Mutating a minibinder against archaeal ribonuclease P protein component 2

The target is ribonuclease P protein component 2 from Archaea.

Target sequence: MKLKPLLPILREKKRYITFNAESKSNLDYVSLKGAINESLKGYIGDLGSSKAGLIFMDKLYDSDTQTGVVRVGNKYVDHLKASFALIKNINKHPVIVKSIKTSGALSKINNKQTKNNNKKQKNTKKS

Starting binder sequence: SLYLSDEQMEMVELIGEIFLMKIKKHKHVSREATRRFVERHLRRLGMFQEELVEELVEEFMKLQ

Backbone model:
């Protein structure tokens, strides 16, 4: 017996958080990722961090603005946002790490946009 | 007619958020720079299509 609809717990919704690091000098991206990982681990422990399931969307990282995207389990969005505020320095350079936007909220708004516009442009042929 | 899955549309929105940060930093991003930005990100995500590039460039230019 397969319980496809009853496996929502195994399909925990993921959220994308856009983050920005403000600093006087350019930061190394690997160091920035490391700092975020370590801050979350310091905040909710190794087990909590593992459950949060951070995946950095490296392909979206923009070094010009030091703006990136990280995917995180829905239950850990607020923990991750809080952990940004705990980061004070990266390689002894003062930094402010902020959450800019969480994509999960846009999914609700995007559904309304899709209904209004996409019916005429996004022909269902490709589905 | 261009079709995007929900996940692909979410990626497009994320690219837009990053582009807004570039506008905030630089005040204005030329059409050429906008196109390079869009092409690069779409190629990195495996979503490159000329039609999508053209549409996103027009949308992103409107953000300024």
């Amino acid at each position: 017996m397969k319980l496809k609809p009853l496996l929502p717990i195994l399909r925990e919704k993921k959220r994308y958080i856009t983050f920005n690091a403000e600093s006087k000098s350019n930061l190394d991206y690997v160091s920035l990722k490391g700092a975020i990982n370590e801050s979350l681990k310091g905040y909710i422990g190794d087990l909590g961090s593992s459950k949060a399931g951070l995946i950095f969307m490296d392909k979206l990282y923009d070094s010009d603005t030091q703006t990136g995207v990280v995917r995180v389990g829905n239950k850990y969005v607020d923990h991750l946002k809080a952990s940004f505020a705990l980061i004070k320095n990266i390689n002894k350079h003062p930094v402010i790490v902020k959450s800019i936007k969480t994509s999960g909220a846009l999914s609700k708004i995007n559904n309304k946009q899709t209904k209004n516009n996409n019916k005429k442009q996004k022909n269902t042929k490709k589905s | 007619s261009l079709y995007l899955s929900d996940e692909q549309m979410e990626m497009v929105e994320l690219i837009g958020e990053i582009f807004l940060m570039k506008i905030k930093k630089h005040k204005h991003v030329s059409r050429e720079a906008t196109r390079r930005f869009v092409e690069r990100h779409l190629r990195r995500l495996g979503m490159f299509q000329e039609e999508l590039v053209e549409e996103l460039v027009e949308e992103f230019m409107k953000l300024q």

All structures and binding outcomes here are computational predictions, and none comes from an assay.

1. The first mutant is L14W+R40Y. Binder L14, in helix 1, sits against target Y16, L60 and V69, while R40, in helix 2, only grazes target D62. Computed binding goes down sharply, and no reliable pose emerges. Tryptophan probably overfills the hydrophobic space around L14, although R40Y could share the blame.

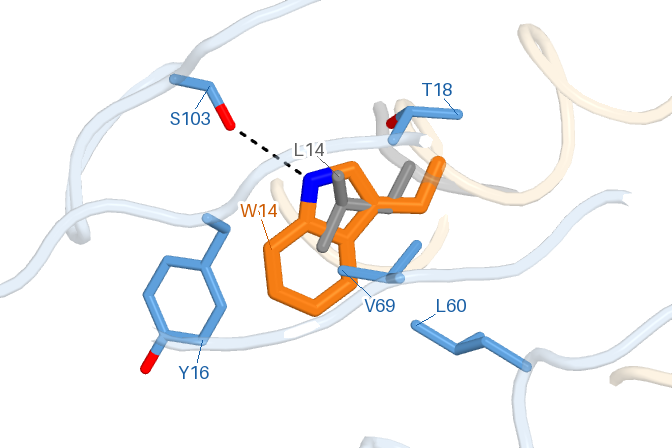
L14W beside target Y16, T18, L60, V69 and S103, with the old side chain gray, the new one orange and target residues blue. These views use one predicted model apiece and draw its polar contacts as dashes; the text follows the consensus of the predictions, so the two can differ.

2. Next, again from the starting design, is M9D+R44W. Binder M9 brushes target K122, and R44 lies against target K59. Predicted binding is essentially unchanged. D9 finds no lasting partner, W44 still rests on K59, and binder L14 loses target L60 as the pose moves. Both positions seem tolerant, unless opposing effects cancel.

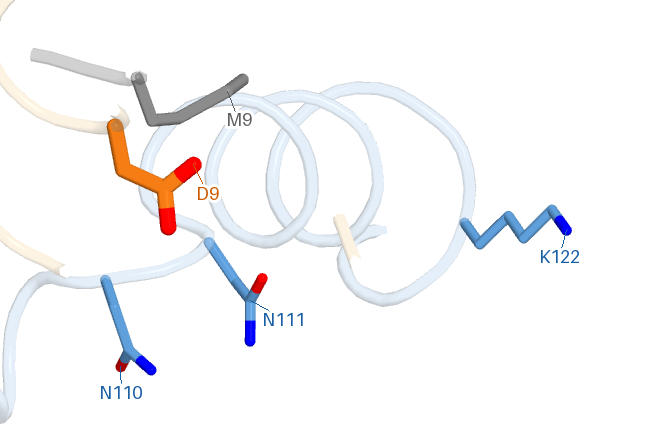
M9D with target N110, N111 and K122.

3. E10W replaces a binder glutamate that touches target Y16 and S103 and hydrogen-bonds to the serine. It is predicted to destabilize the complex severely. W10 lies on S103 and G104, but the hydrogen bond and its contact with Y16 are gone. Binder M11 picks up target M57, evidently without compensating. The large, rigid ring probably fits this surface poorly.

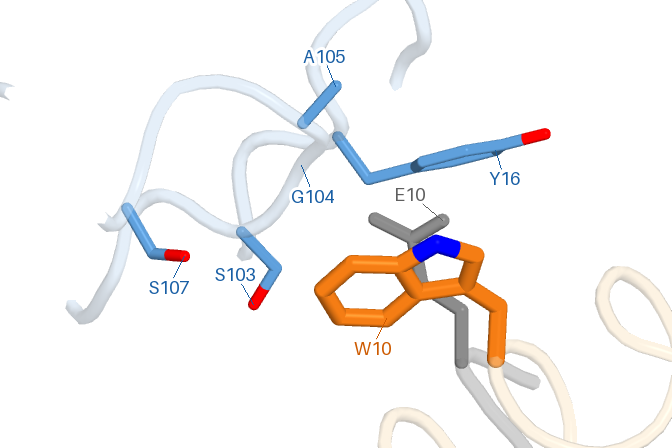
E10W with target Y16, S103, G104, A105 and S107.

4. K25L changes a binder lysine that salt-bridges to target D64, hydrogen-bonds to its backbone and leans on T65. Predicted binding is reduced. Leucine keeps only the T65 contact. With neither charge nor a side-chain donor, it has nothing to offer the aspartate, which likely explains the loss.

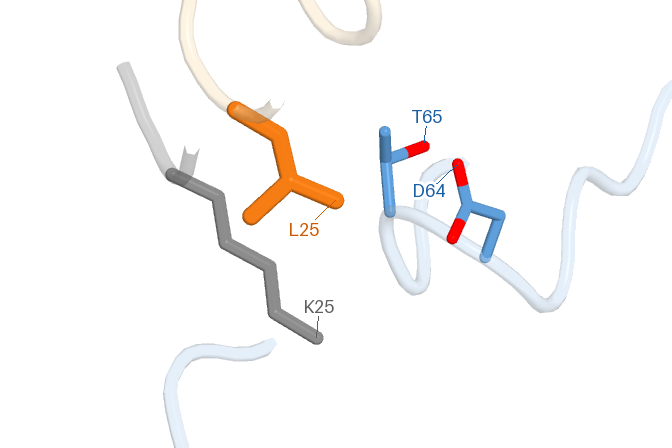
K25L with target D64 and T65.

5. In E17Y+K25R, binder E17 starts out packed against and salt-bridged to target K101, and K25 holds target D64 and T65. Computed binding goes down. Y17 touches K101 without the salt bridge, whereas R25 preserves the lysine's interactions and also presses against D64. Tyrosine may be a poor substitute, or arginine may nudge the binder out of place; this mutant cannot separate the two.

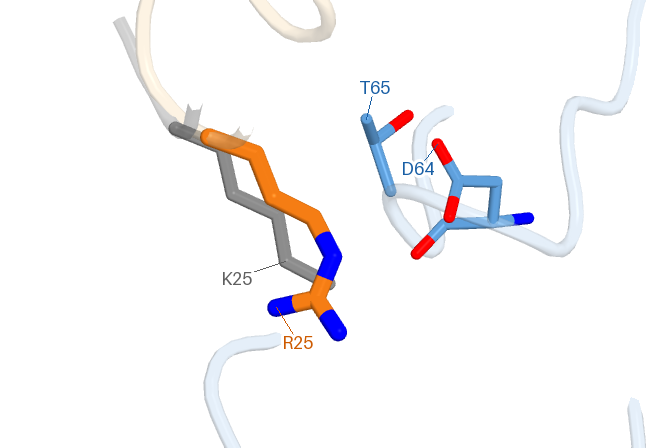
K25R with target D64 and T65.

6. L2F+E7R alters binder L2, which skims target Q121, and E7, which hydrogen-bonds to target Y16. The pair is predicted to impair binding. F2 makes no persistent contact. R7 still bonds to Y16 but brings a positive charge close to target R71, so repulsion is a plausible cause.

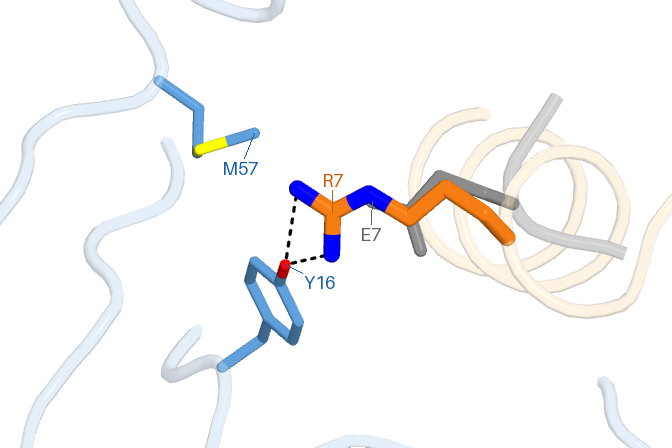
E7R with target Y16 and M57.

7. H26A trims a binder histidine at the end of helix 1 that hydrogen-bonds to target D64. Predicted binding is greatly reduced. Alanine does not reach the target, and in the shifted pose neighboring K25 also loses its salt bridge and backbone hydrogen bond to D64. The histidine appears to hold this whole polar cluster in place.

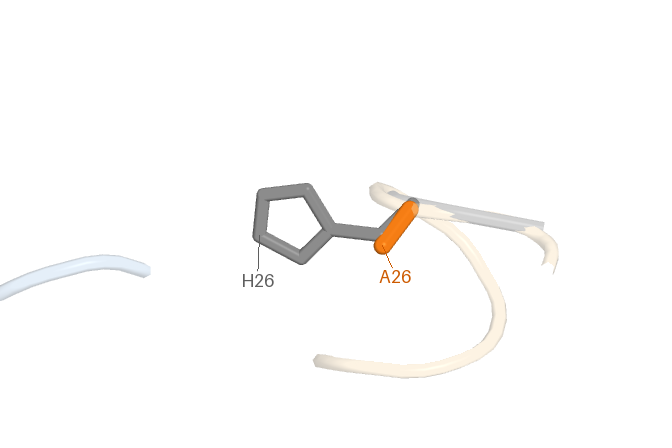
H26A, with the old binder overlaid on the new pose and no target residue near enough to draw.

8. K27G changes a residue in the binder loop after helix 1 that has no regular contact with the target. Computed binding goes up, making this the best design so far. G27 also stays clear of the target, but the pose adjusts, and binder E17 now touches and hydrogen-bonds to target T18. The effect looks indirect: glycine can adopt backbone angles that may ease the turn out of the helix.

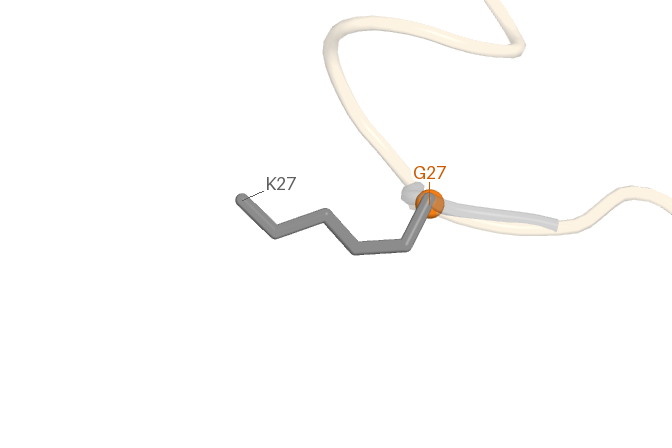
K27G, with the old binder overlaid on the new pose and no target residue near enough to draw.

9. With K27G carried forward comes E10M, at a binder glutamate that now just rests on target Y16. Predicted binding is about the same, and the mutation is not kept. M10 spans Y16, S103 and G104, and binder M11 and L45 gain target M57 and K59, respectively. Binder E17 swaps its hydrogen bond to target T18 for a salt bridge to K101. The added contacts bring no net benefit.

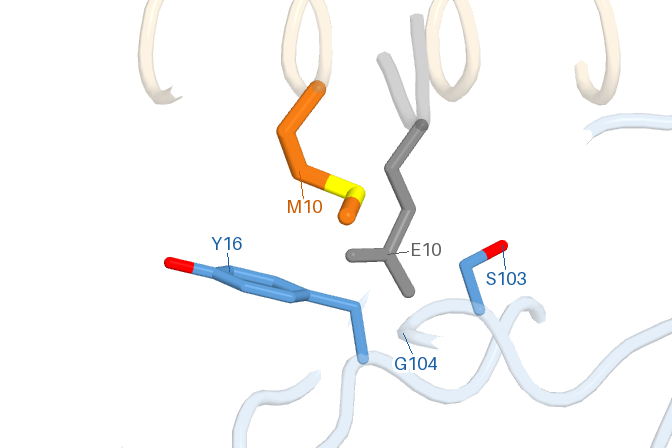
E10M with target Y16, S103 and G104.

10. E10M+E17I replaces both binder glutamates, E10 on target Y16 and E17 hydrogen-bonded to target T18. This is predicted to stabilize the complex and becomes the best design so far. M10 covers target Y16 and S103 through A105, I17 fits against T18 and K101, and binder M11 reaches target M57. Since E10M alone is neutral, E17I makes the difference, at least alongside methionine. Isoleucine probably suits the threonine's methyl group and the lysine's hydrocarbon stem.

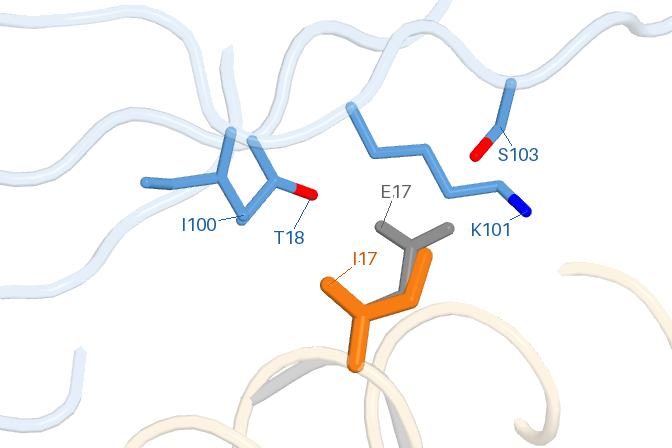
E17I with target T18, I100, K101 and S103, the old binder overlaid on the new pose.

11. Building on that design, E13L+I17R changes binder E13, at the fringe of target K101 and S103, and I17, which contacts target T18 and K101. The mutant is predicted to impair binding. L13 only grazes target S103 and N118. R17 hydrogen-bonds to S103 but gives up T18 and puts its charge beside K101. Repulsion is a likely contributor, perhaps worsened by removing the nearby glutamate.

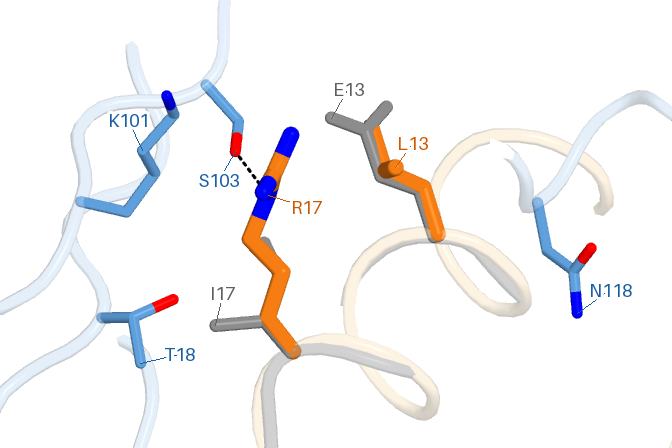
I17R and E13L with target T18, K101, S103 and N118, the old binder overlaid on the new pose.

12. G16K+H41F pairs binder G16, which makes no stable target contact, with H41, which leans on target L60 from helix 2. Predicted binding is improved, so both mutations join the best design so far. F41 extends across target L60, Y61 and D62, and binder Y3 gains target K120. K16 stays off the target. The phenyl ring may cover the leucine better, and replacing glycine may steady helix 1, but neither mutation is tested alone.

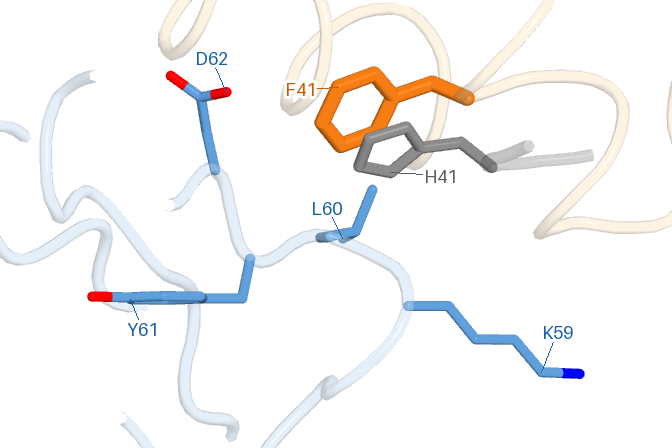
H41F with target K59, L60, Y61 and D62.

13. R44K swaps a binder arginine that now lies on target K59 and hydrogen-bonds to the backbone of K59 and Y61. Computed binding holds steady, and arginine stays. Lysine retains the packing without the hydrogen bonds, and binder Y3 leaves target K120. Those interactions seem to count for little.

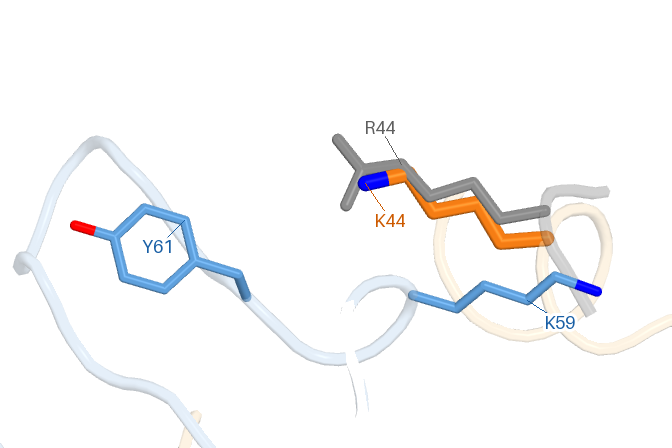
R44K with target K59 and Y61.

14. In L45K+E59R, binder L45 starts against target L60, while E59, in helix 3, has no fixed target partner. The mutant is predicted to destabilize the complex drastically, leaving no trustworthy pose. A charge forced against target L60, with target K59 next door, is the likelier problem, though E59R could also disturb the binder's fold.

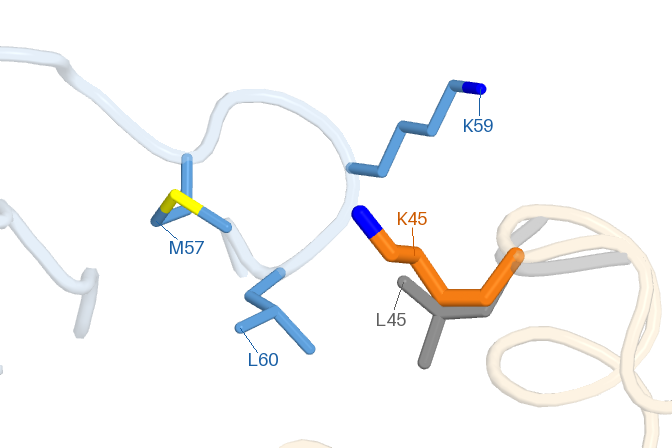
L45K with target M57, K59 and L60, the mutant overlaid on the earlier design's pose.

15. I18Q+E55L changes binder I18, nestled against target L60, D62 and T67, and E55, which lies away from the interface. Predicted binding is effectively unchanged, so neither is adopted. Q18 still touches T67 and hydrogen-bonds to the backbone of L60 and T67, while L55 remains out of contact. Binder Y3, M21 and K22 lose target K120, T67 and T65, respectively. The new polar bonds may roughly offset the lost packing.

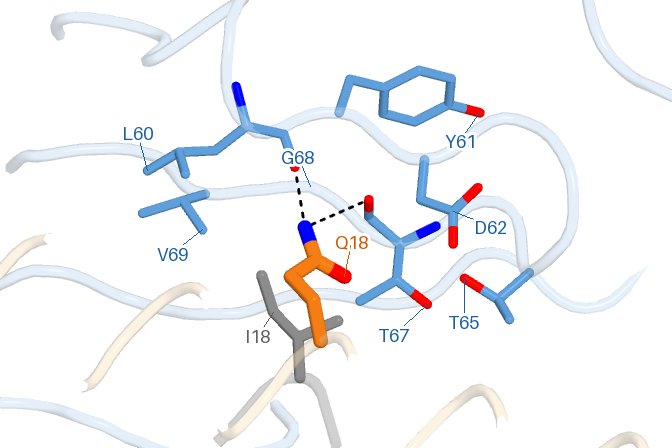
I18Q with target L60, Y61, D62, T65, T67, G68 and V69.

16. L56K alters a residue in binder helix 3 that has no sustained target contact. Computed binding stays level, and the mutation is set aside. The lysine finds no partner either, as fits a position outside the interface. Binder Y3 again slips off target K120 at no apparent cost.

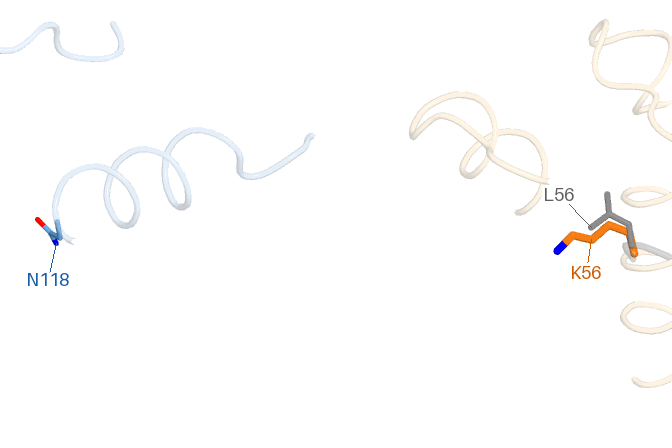
L56K with target N118.

17. M10Y+E59D changes binder M10, which lies over target Y16, S103 and G104, and the noncontacting binder E59. Predicted binding is reduced. Y10 keeps those contacts, adds A105 and hydrogen-bonds to the backbone of S103 and G104, so its contacts don't explain the drop. A bulky ring may sit awkwardly here, as with tryptophan, or aspartate may weaken helix 3.

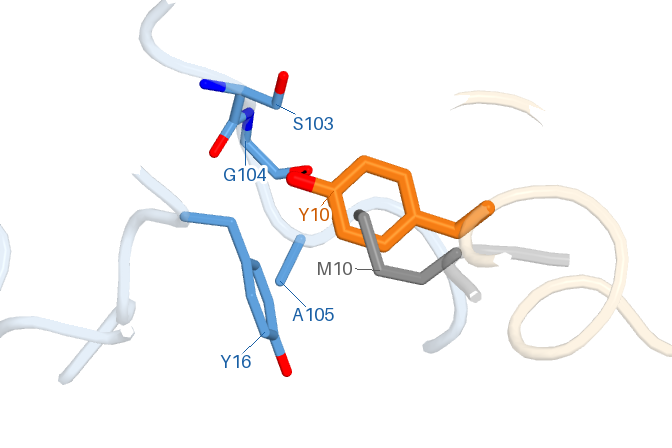
M10Y with target Y16, S103, G104 and A105.

18. L2F+I17L modifies binder L2, now brushing target K119, and I17, against target T18 and K101. Computed binding is about the same, and neither mutation is kept. F2 merely skims target N123, while L17 reproduces the isoleucine's contacts. Either aliphatic side chain seems to serve at position 17.

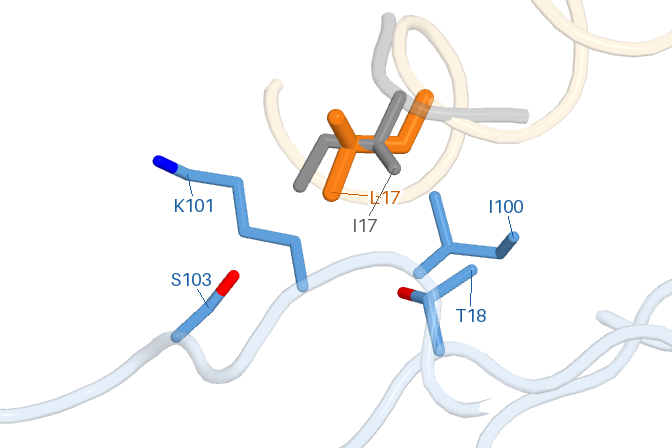
I17L with target T18, I100, K101 and S103.

The overall best is mutant 12, carrying E10M+G16K+E17I+K27G+H41F, with a confidently modelled interface and much better predicted binding than the starting design.

Final binder sequence: SLYLSDEQMMMVELIKIIFLMKIKKHGHVSREATRRFVERFLRRLGMFQEELVEELVEEFMKLQ

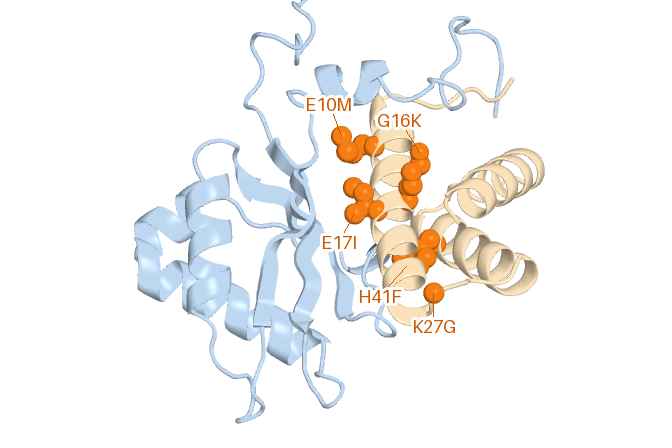
The final complex, with the target pale blue, the binder pale orange and side chains that differ from the start as orange spheres.

The predictions favor a mostly hydrophobic face on binder helix 1, laid across target Y16, T18, L60, T67 and V69. That means leucine at 14 and isoleucine or leucine at 17, supported by M11 and M21. Position 10 accepts methionine or glutamate, and 18 accepts isoleucine or glutamine. From helix 2, binder F41 and L45 cover target L60, while position 44 is forgiving.

Target D64 favors a polar grip from binder K25 and H26, with K22 adding salt bridges to it and to target D62. Glycine is preferred to lysine at binder position 27.

The predictions argue against removing the bonds from binder 25 or 26 to target D64, and against tryptophan at 10. With less certainty, because the mutations come in pairs, they also disfavor tyrosine at binder 10, tryptophan at 14, and positive charge at 7, 17 or 45, near target R71, K101 and L60, respectively.